The target is the archaeal small ribosomal subunit protein eS17.

Target sequence: MGRIKTALIKRVTNELVEKHKDSFTKDYEENKAIVENFADIPSKKLKNIIAGYVTRLVKNTKEI

Starting nanobody, numbered sequentially along the chain: QVQLQESGGGLVQPGGSLRLSCAASGFTFSDYTMSWVRQAPEKGLEWVSTISDSGDRTYYKDSVKGRFTVSRDNAKNTLYLQMNSLKPEDAAQYYCARTLIYIRDGEQPYIELRGQGTQVTVSS

Here is the predicted structure of the unmutated complex.
């Protein structure tokens, strides 16, 4: 994780998914590219971490 | 070691103009999204403007759009804010901020660090 705060990552993840729920998928590699469409994240490591959290959140927010 | 030093604040009349500068050191300035934020007395920190690392994308709070222009000179490690048509509600301490994340749908930036600020006063 490095020194990046988990609370920050969770807040960013929730905002992204709340605003763009229909754009994200259950696939991590797709979500890495999709996150770049909606946010400026200079750190590649941070971008990858956020994409992982987005993917996990979408998977946990099951649709029937 | 990492430093952001704001300058260019002062006292102006309503309708006047100021140009703020922010000198960055101790990091690779051209790799970072940068923001201007401000704080008026008895108010929280308010987002003003954000500029992408290359300067090709700029974003503004609605209340300053058309009056303020953010720019950067990556060769000089300097961030700028041109403020025109200043109003009393623009009076605040203005901070230059290194931005960790900016979500493009108009949400406030996620600020990593900021400078000491420069005071802008607008007197009637």
């Amino acid at each position: 994780m490095g020194r990046i705060k988990t609370a920050l990552i969770k807040r960013v993840t929730n905002e992204l998914v709340e605003k763009h729920k229909d754009s994200f998928t259950k696939d991590y590699e797709e979500n890495k590219a999709i996150v770049e469409n909606f946010a400026d994240i200079p750190s590649k490591k941070l971008k990858n971490i956020i994409a992982g959290y987005v993917t996990r959140l979408v998977k946990n927010t099951k649709e029937i | 070691q990492v430093q952001l030093q704001e300058s260019g604040g002062g006292l102006v009349q309503p309708g006047g103009s100021l140009r703020l500068s922010c000198a960055a050191s101790g990091f690779t300035f051209s790799d970072y999204t940068m923001s201007w934020v401000r704080q008026a007395p008895e108010k929280g920190l308010e987002w003003v403007s954000t500029i992408s690392d290359s300067g090709d994308r700029t974003y503004y709070k609605d209340s300053v759009k058309g009056r303020f222009t953010v720019s950067r000179d990556n060769a000089k490690n300097t961030l700028y804010l041109q403020m025109n048509s200043l109003k009393p509600e623009d009076a605040a301490q203005y901070y230059c901020a290194r931005t960790l994340i900016y979500i493009r749908d108009g949400e406030q930036p996620y600020i990593e660090l900021r400078g000491q600020g420069t005071q802008v006063t607008v007197s009637s």

All structures, and all judgments of whether a change strengthens, weakens or preserves binding, come from computation rather than measurement.

The first candidate makes three substitutions in the binder's CDR3 loop: Y102K, I103Q and Y110V. Y102 shares a backbone hydrogen bond with target D40, I103 rests against target E15 and L16, and Y110 covers target L8, R11 and V12 while hydrogen-bonding to E15. In silico, the candidate is about level with the starting design, which remains the running best. K102 keeps the backbone bond, and Q103 touches L16 and hydrogen-bonds to E15. The smaller V110 reaches only L8, and binder L100 loses target L8 and L46. The contacts do not explain why these losses cost so little.

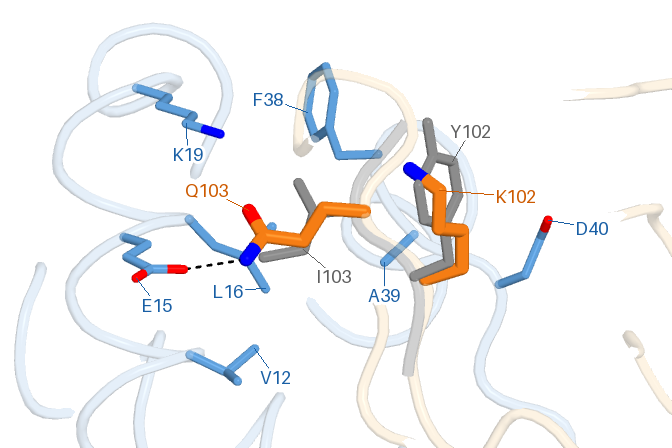
I103Q and Y102K, with old side chains in gray, new ones in orange and target residues, including E15, L16 and D40, in blue. Throughout, dashed lines are the polar contacts of just the one model drawn; the text goes by what most predictions agree on, which may be fewer bonds.

The next candidate combines Y32R, Y102F and R104L. Y32, in CDR1, grazes target P42, and Y102 has its backbone bond. R104 hydrogen-bonds to the backbone of target E36 and N37, pairs its own backbone with F38, lies against F38 and A39, and forms a salt bridge with D40. This set roughly matches the running best and is not kept. R32 and F102 behave like their predecessors, while L104 retains only the F38 and A39 contacts. Binder R57 loses its salt bridge to D40, but binder T33 gains packing and a hydrogen bond there, which may compensate.

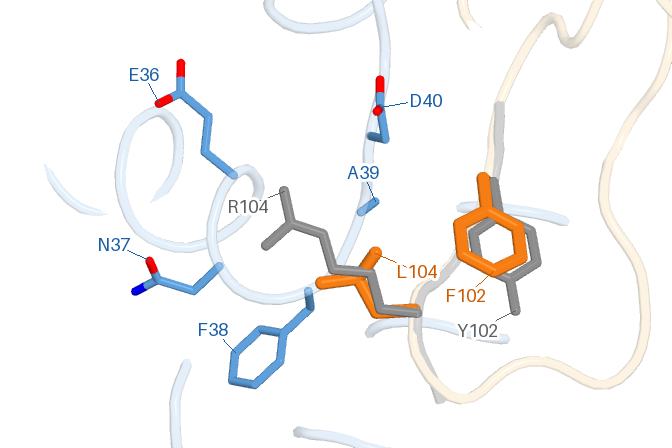
R104L and Y102F beside target residues E36 to D40.

I103N, D105T and E107W come together in CDR3. I103 contacts target E15 and L16, D105 hydrogen-bonds to target H20, and E107 only brushes E15. The candidate underperforms the running best by a wide margin in silico, and no reliable bound structure emerges. Placing a short polar side chain against L16 may contribute, although the three effects cannot be separated here.

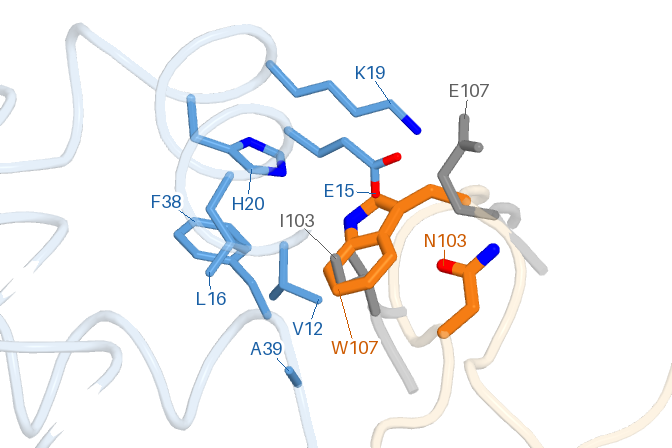
E107W and I103N near target E15, L16, K19 and H20.

I103L alone changes the branching of the side chain that meets target E15 and L16. The computed result is about even, and isoleucine stays. Leucine touches the same residues, suggesting that this helical surface accepts more than one hydrophobic shape.

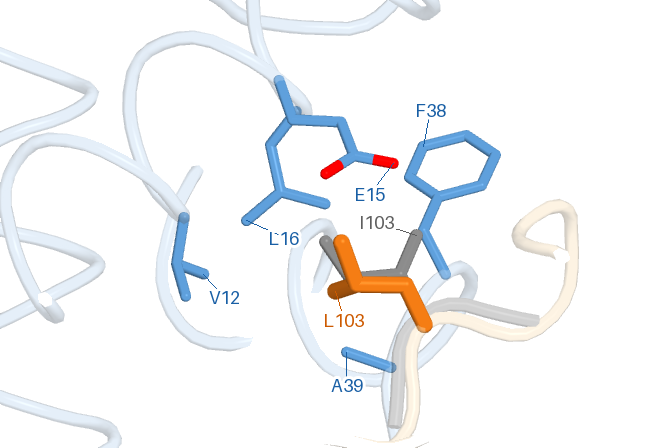
I103L with target V12, E15 and L16.

In CDR2, R57H replaces an arginine that forms a salt bridge with target D40. In silico, it underperforms the running best. Its placement on the target is uncertain, but histidine is shorter and mostly uncharged at neutral pH, so it is probably a poorer partner for the carboxylate.

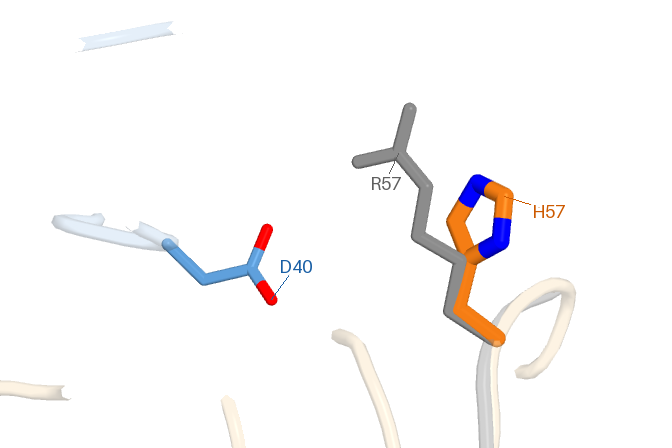
R57H, overlaid on the earlier design's pose, with target D40.

Another candidate carries Y59A, R104L and Y110W. Y59, in CDR2, lightly touches target D40, R104 runs along target E36 to D40, and Y110 meets target L8, R11, V12 and E15. The combination heavily underperforms the running best in silico and cannot be positioned with confidence. Since R104L was tolerated in different company, the loss may stem from the other substitutions or from their combination with it.

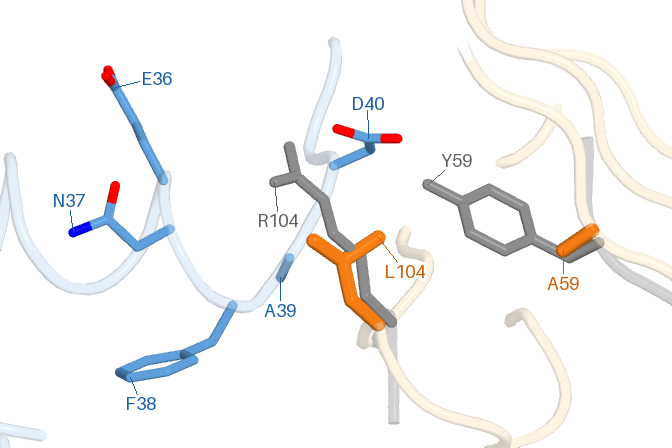
R104L and Y59A around target F38, A39 and D40.

Y102I, R104I and Y110E alter the two binder residues that pair with the backbone of target D40 and F38, plus the tyrosine over target L8, R11 and V12. This candidate underperforms in silico and yields no dependable model of the complex. Losing the arginine's polar contacts could matter, but no single substitution can be blamed.

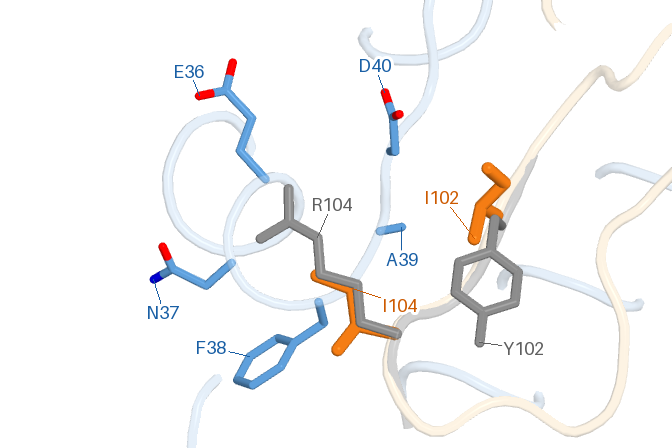
R104I and Y102I along target E36 to D40.

D105G removes the side chain that hydrogen-bonds to target H20. It outperforms the starting design in silico and becomes the running best. G105 makes only a glancing contact with target K19, so new contacts do not explain the gain. Glycine allows backbone angles that other residues disfavor, which may help CDR3 turn with less strain.

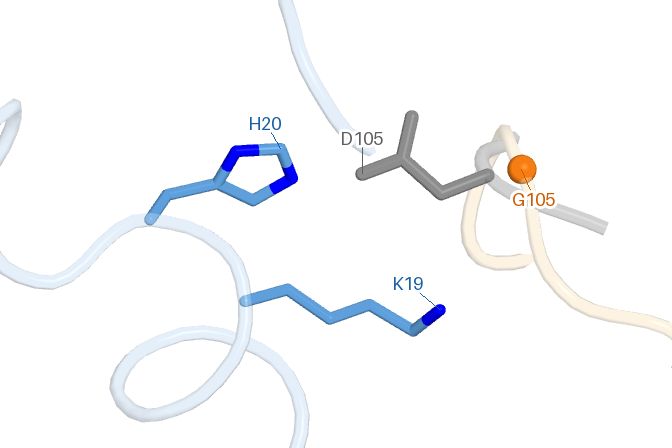
D105G next to target K19 and H20.

With G105 in place, R104D reverses the charge of the residue that bonds to the backbone of target E36, N37 and F38 and pairs with acidic D40. The variant underperforms the running best in silico. D104 keeps the backbone bond and packing with F38 and adds a backbone hydrogen bond to target H20, but the other contacts disappear. Aspartate probably lacks the necessary reach and may be repelled by D40.

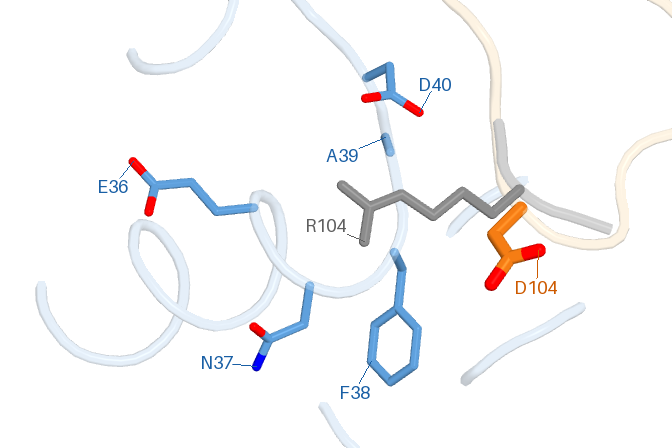
R104D facing target E36, N37, F38 and D40.

I101L, Y110E and E112D are tried together. In the running best, I101 sits against target V12, I41 and L46, Y110 lies on target L8 and V12 and hydrogen-bonds to E15, and E112 has no consistent target contact. In silico, the trio outperforms the running best, and all three substitutions are carried forward. E110 still touches L8 and V12 and now forms a salt bridge with target R11. L101 keeps V12 and I41, both it and binder L100 lose L46, and D112 still lacks a steady partner. The new charge pair is a plausible source of the gain, though no variant isolates it.

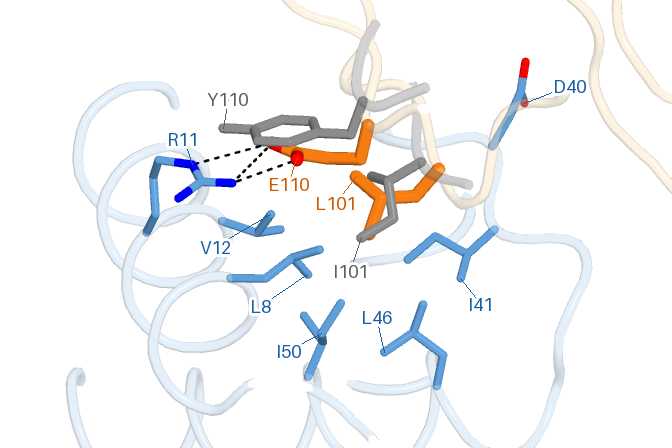
I101L and Y110E among target L8, R11, V12, I41 and L46.

On this background come D31Y, R104W and E110W. D31, in CDR1, skims target P42, R104 spans target E36 to D40, and E110 pairs with target R11. The set underperforms the running best in silico. Y31 remains peripheral. W104 lies along N37, F38 and A39 and keeps the F38 backbone bond, but loses the bonds to E36 and N37 and trades the D40 salt bridge for a hydrogen bond. W110 spreads over target I4, L8, I9, V12 and L46, while binder L101 reaches target I50 and binder Q108 hydrogen-bonds to R11. The added packing apparently fails to offset the lost polar interactions.

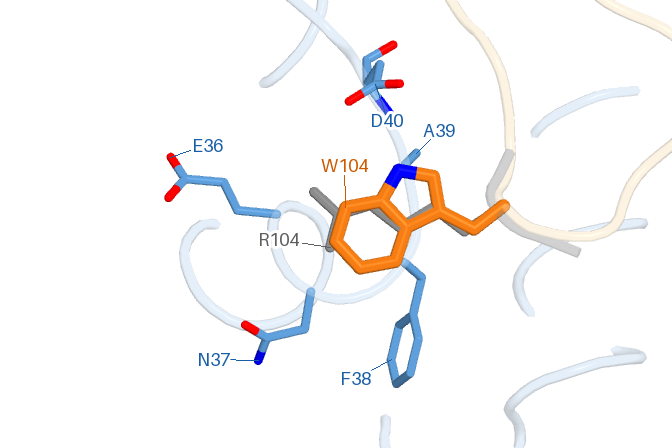
R104W with target N37, F38, A39 and D40.

Y102L changes a residue whose contact with target D40 is a bond between backbones. It underperforms the running best sharply in silico, leaving no trustworthy binding geometry. The contacts do not explain this, since leucine could make the same bond. Lysine and phenylalanine were tolerated in earlier combinations, so any effect on loop shape may depend on both the side chain and its neighbors.

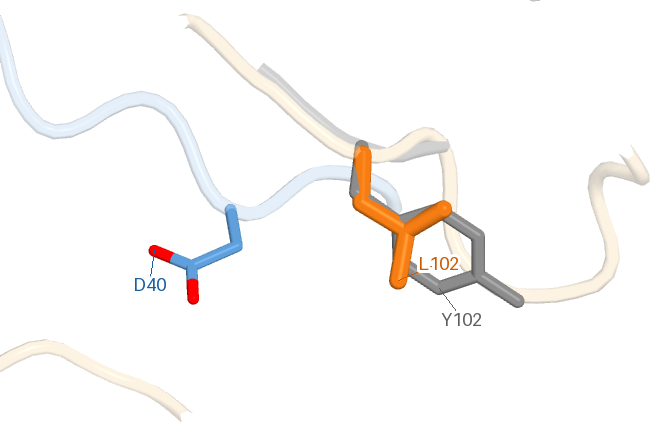
Y102L beside target D40.

R104W is now made alone, replacing the arginine that stretches along target E36 to D40. In silico, the single substitution underperforms the running best. Tryptophan again covers N37, F38 and A39 and hydrogen-bonds to F38 and D40. It likely cannot replace the charge and multiple hydrogen-bond donors that arginine brings to this end of a target helix.

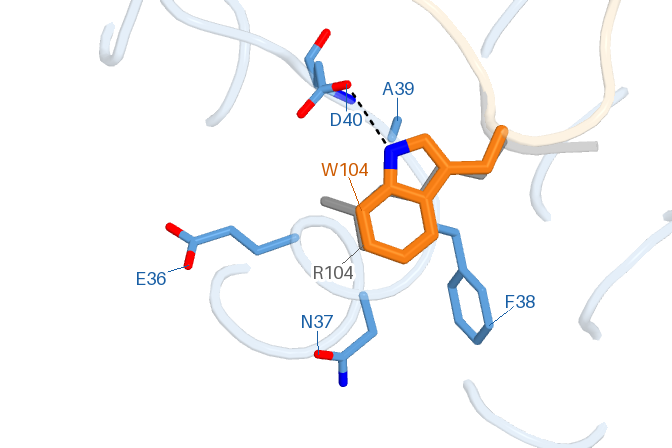
R104W against target residues E36 to D40.

G105S adds a small polar side chain where glycine scarcely meets target K19. The candidate greatly underperforms the running best in silico. S105 hydrogen-bonds to target H20, as aspartate did. Both fare worse than glycine despite that bond, which supports the idea that backbone freedom matters more here.

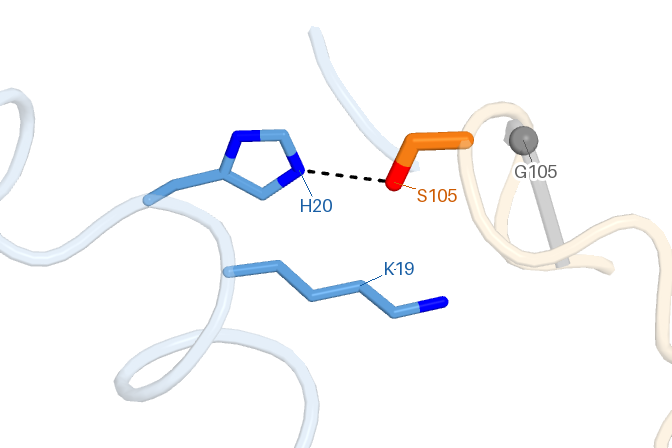
G105S near target K19 and H20.

I103N, on its own, replaces the isoleucine that now rests on target V12, E15 and L16. In silico, it underperforms the running best by a large amount, and its bound arrangement is unresolved. Leucine was tolerated here, as was glutamine in a combination, so asparagine may be too short, as well as too polar, to cover this patch.

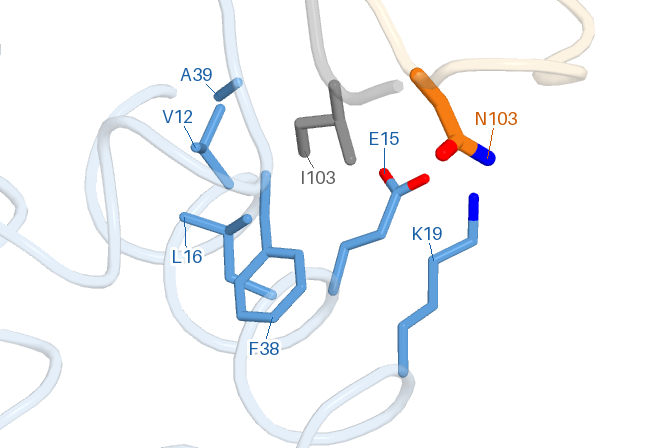
I103N, overlaid on the earlier design's pose, with target V12, E15 and L16.

L101V shortens the side chain that touches target V12 and I41. It strongly outperforms the running best in silico and is kept. V101 has the same partners, so the contacts alone do not account for the difference. A compact side chain branched near the backbone may fit this space better or favor an extended loop conformation.

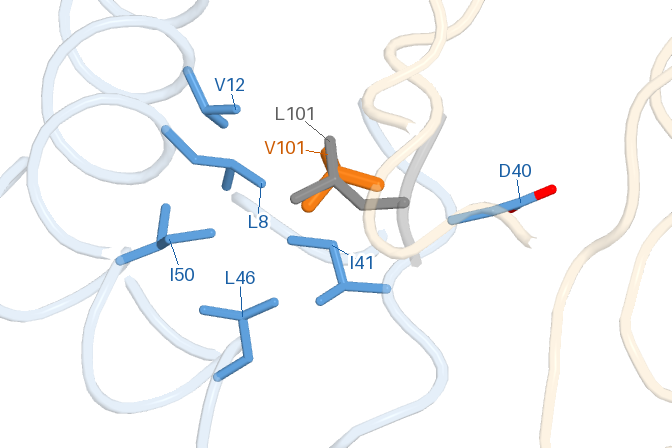
L101V among target V12, I41, L46 and I50.

The best design overall carries I101V, D105G, Y110E and E112D relative to the start. It far outperforms the starting design in silico, and its interface is predicted with confidence.

Final sequence: QVQLQESGGGLVQPGGSLRLSCAASGFTFSDYTMSWVRQAPEKGLEWVSTISDSGDRTYYKDSVKGRFTVSRDNAKNTLYLQMNSLKPEDAAQYYCARTLVYIRGGEQPEIDLRGQGTQVTVSS

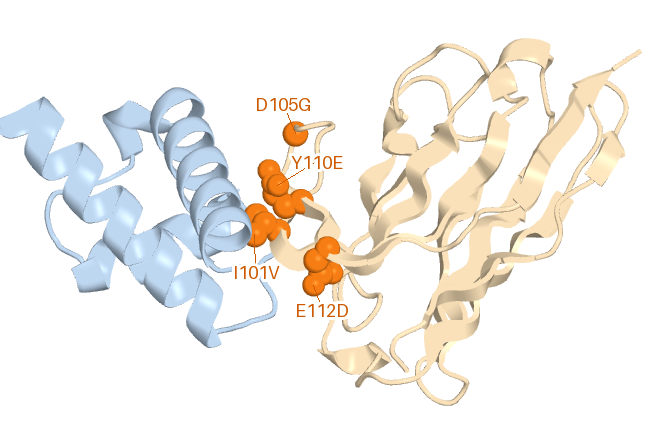
The whole final complex, with the target in pale blue, the binder in pale orange and side chains that differ from the start as orange spheres.

The predictions favor a binder whose CDR3 pairs its backbone with target F38 and D40, through binder positions 104 and 102, while covering the neighboring helical surface. Hydrophobic side chains provide much of that cover: binder L100 on target L8, a compact valine at 101 against V12 and I41, and isoleucine or leucine at 103 against E15 and L16.

Around this core, the predictions favor complementary charges. Binder R57 and R104 both engage target D40, supported by a hydrogen bond from binder Y59, and R104 also bonds to the backbone of target E36 and N37. Binder E110 pairs with target R11, although its benefit is seen only in a combination. Position 105 does best as glycine.

The substitutions to avoid in the binder are histidine at 57, leucine at 102, asparagine at 103, aspartate or tryptophan at 104, and serine or aspartate at 105. On this target, an extra hydrogen bond or a bulkier side chain does not by itself improve predicted binding.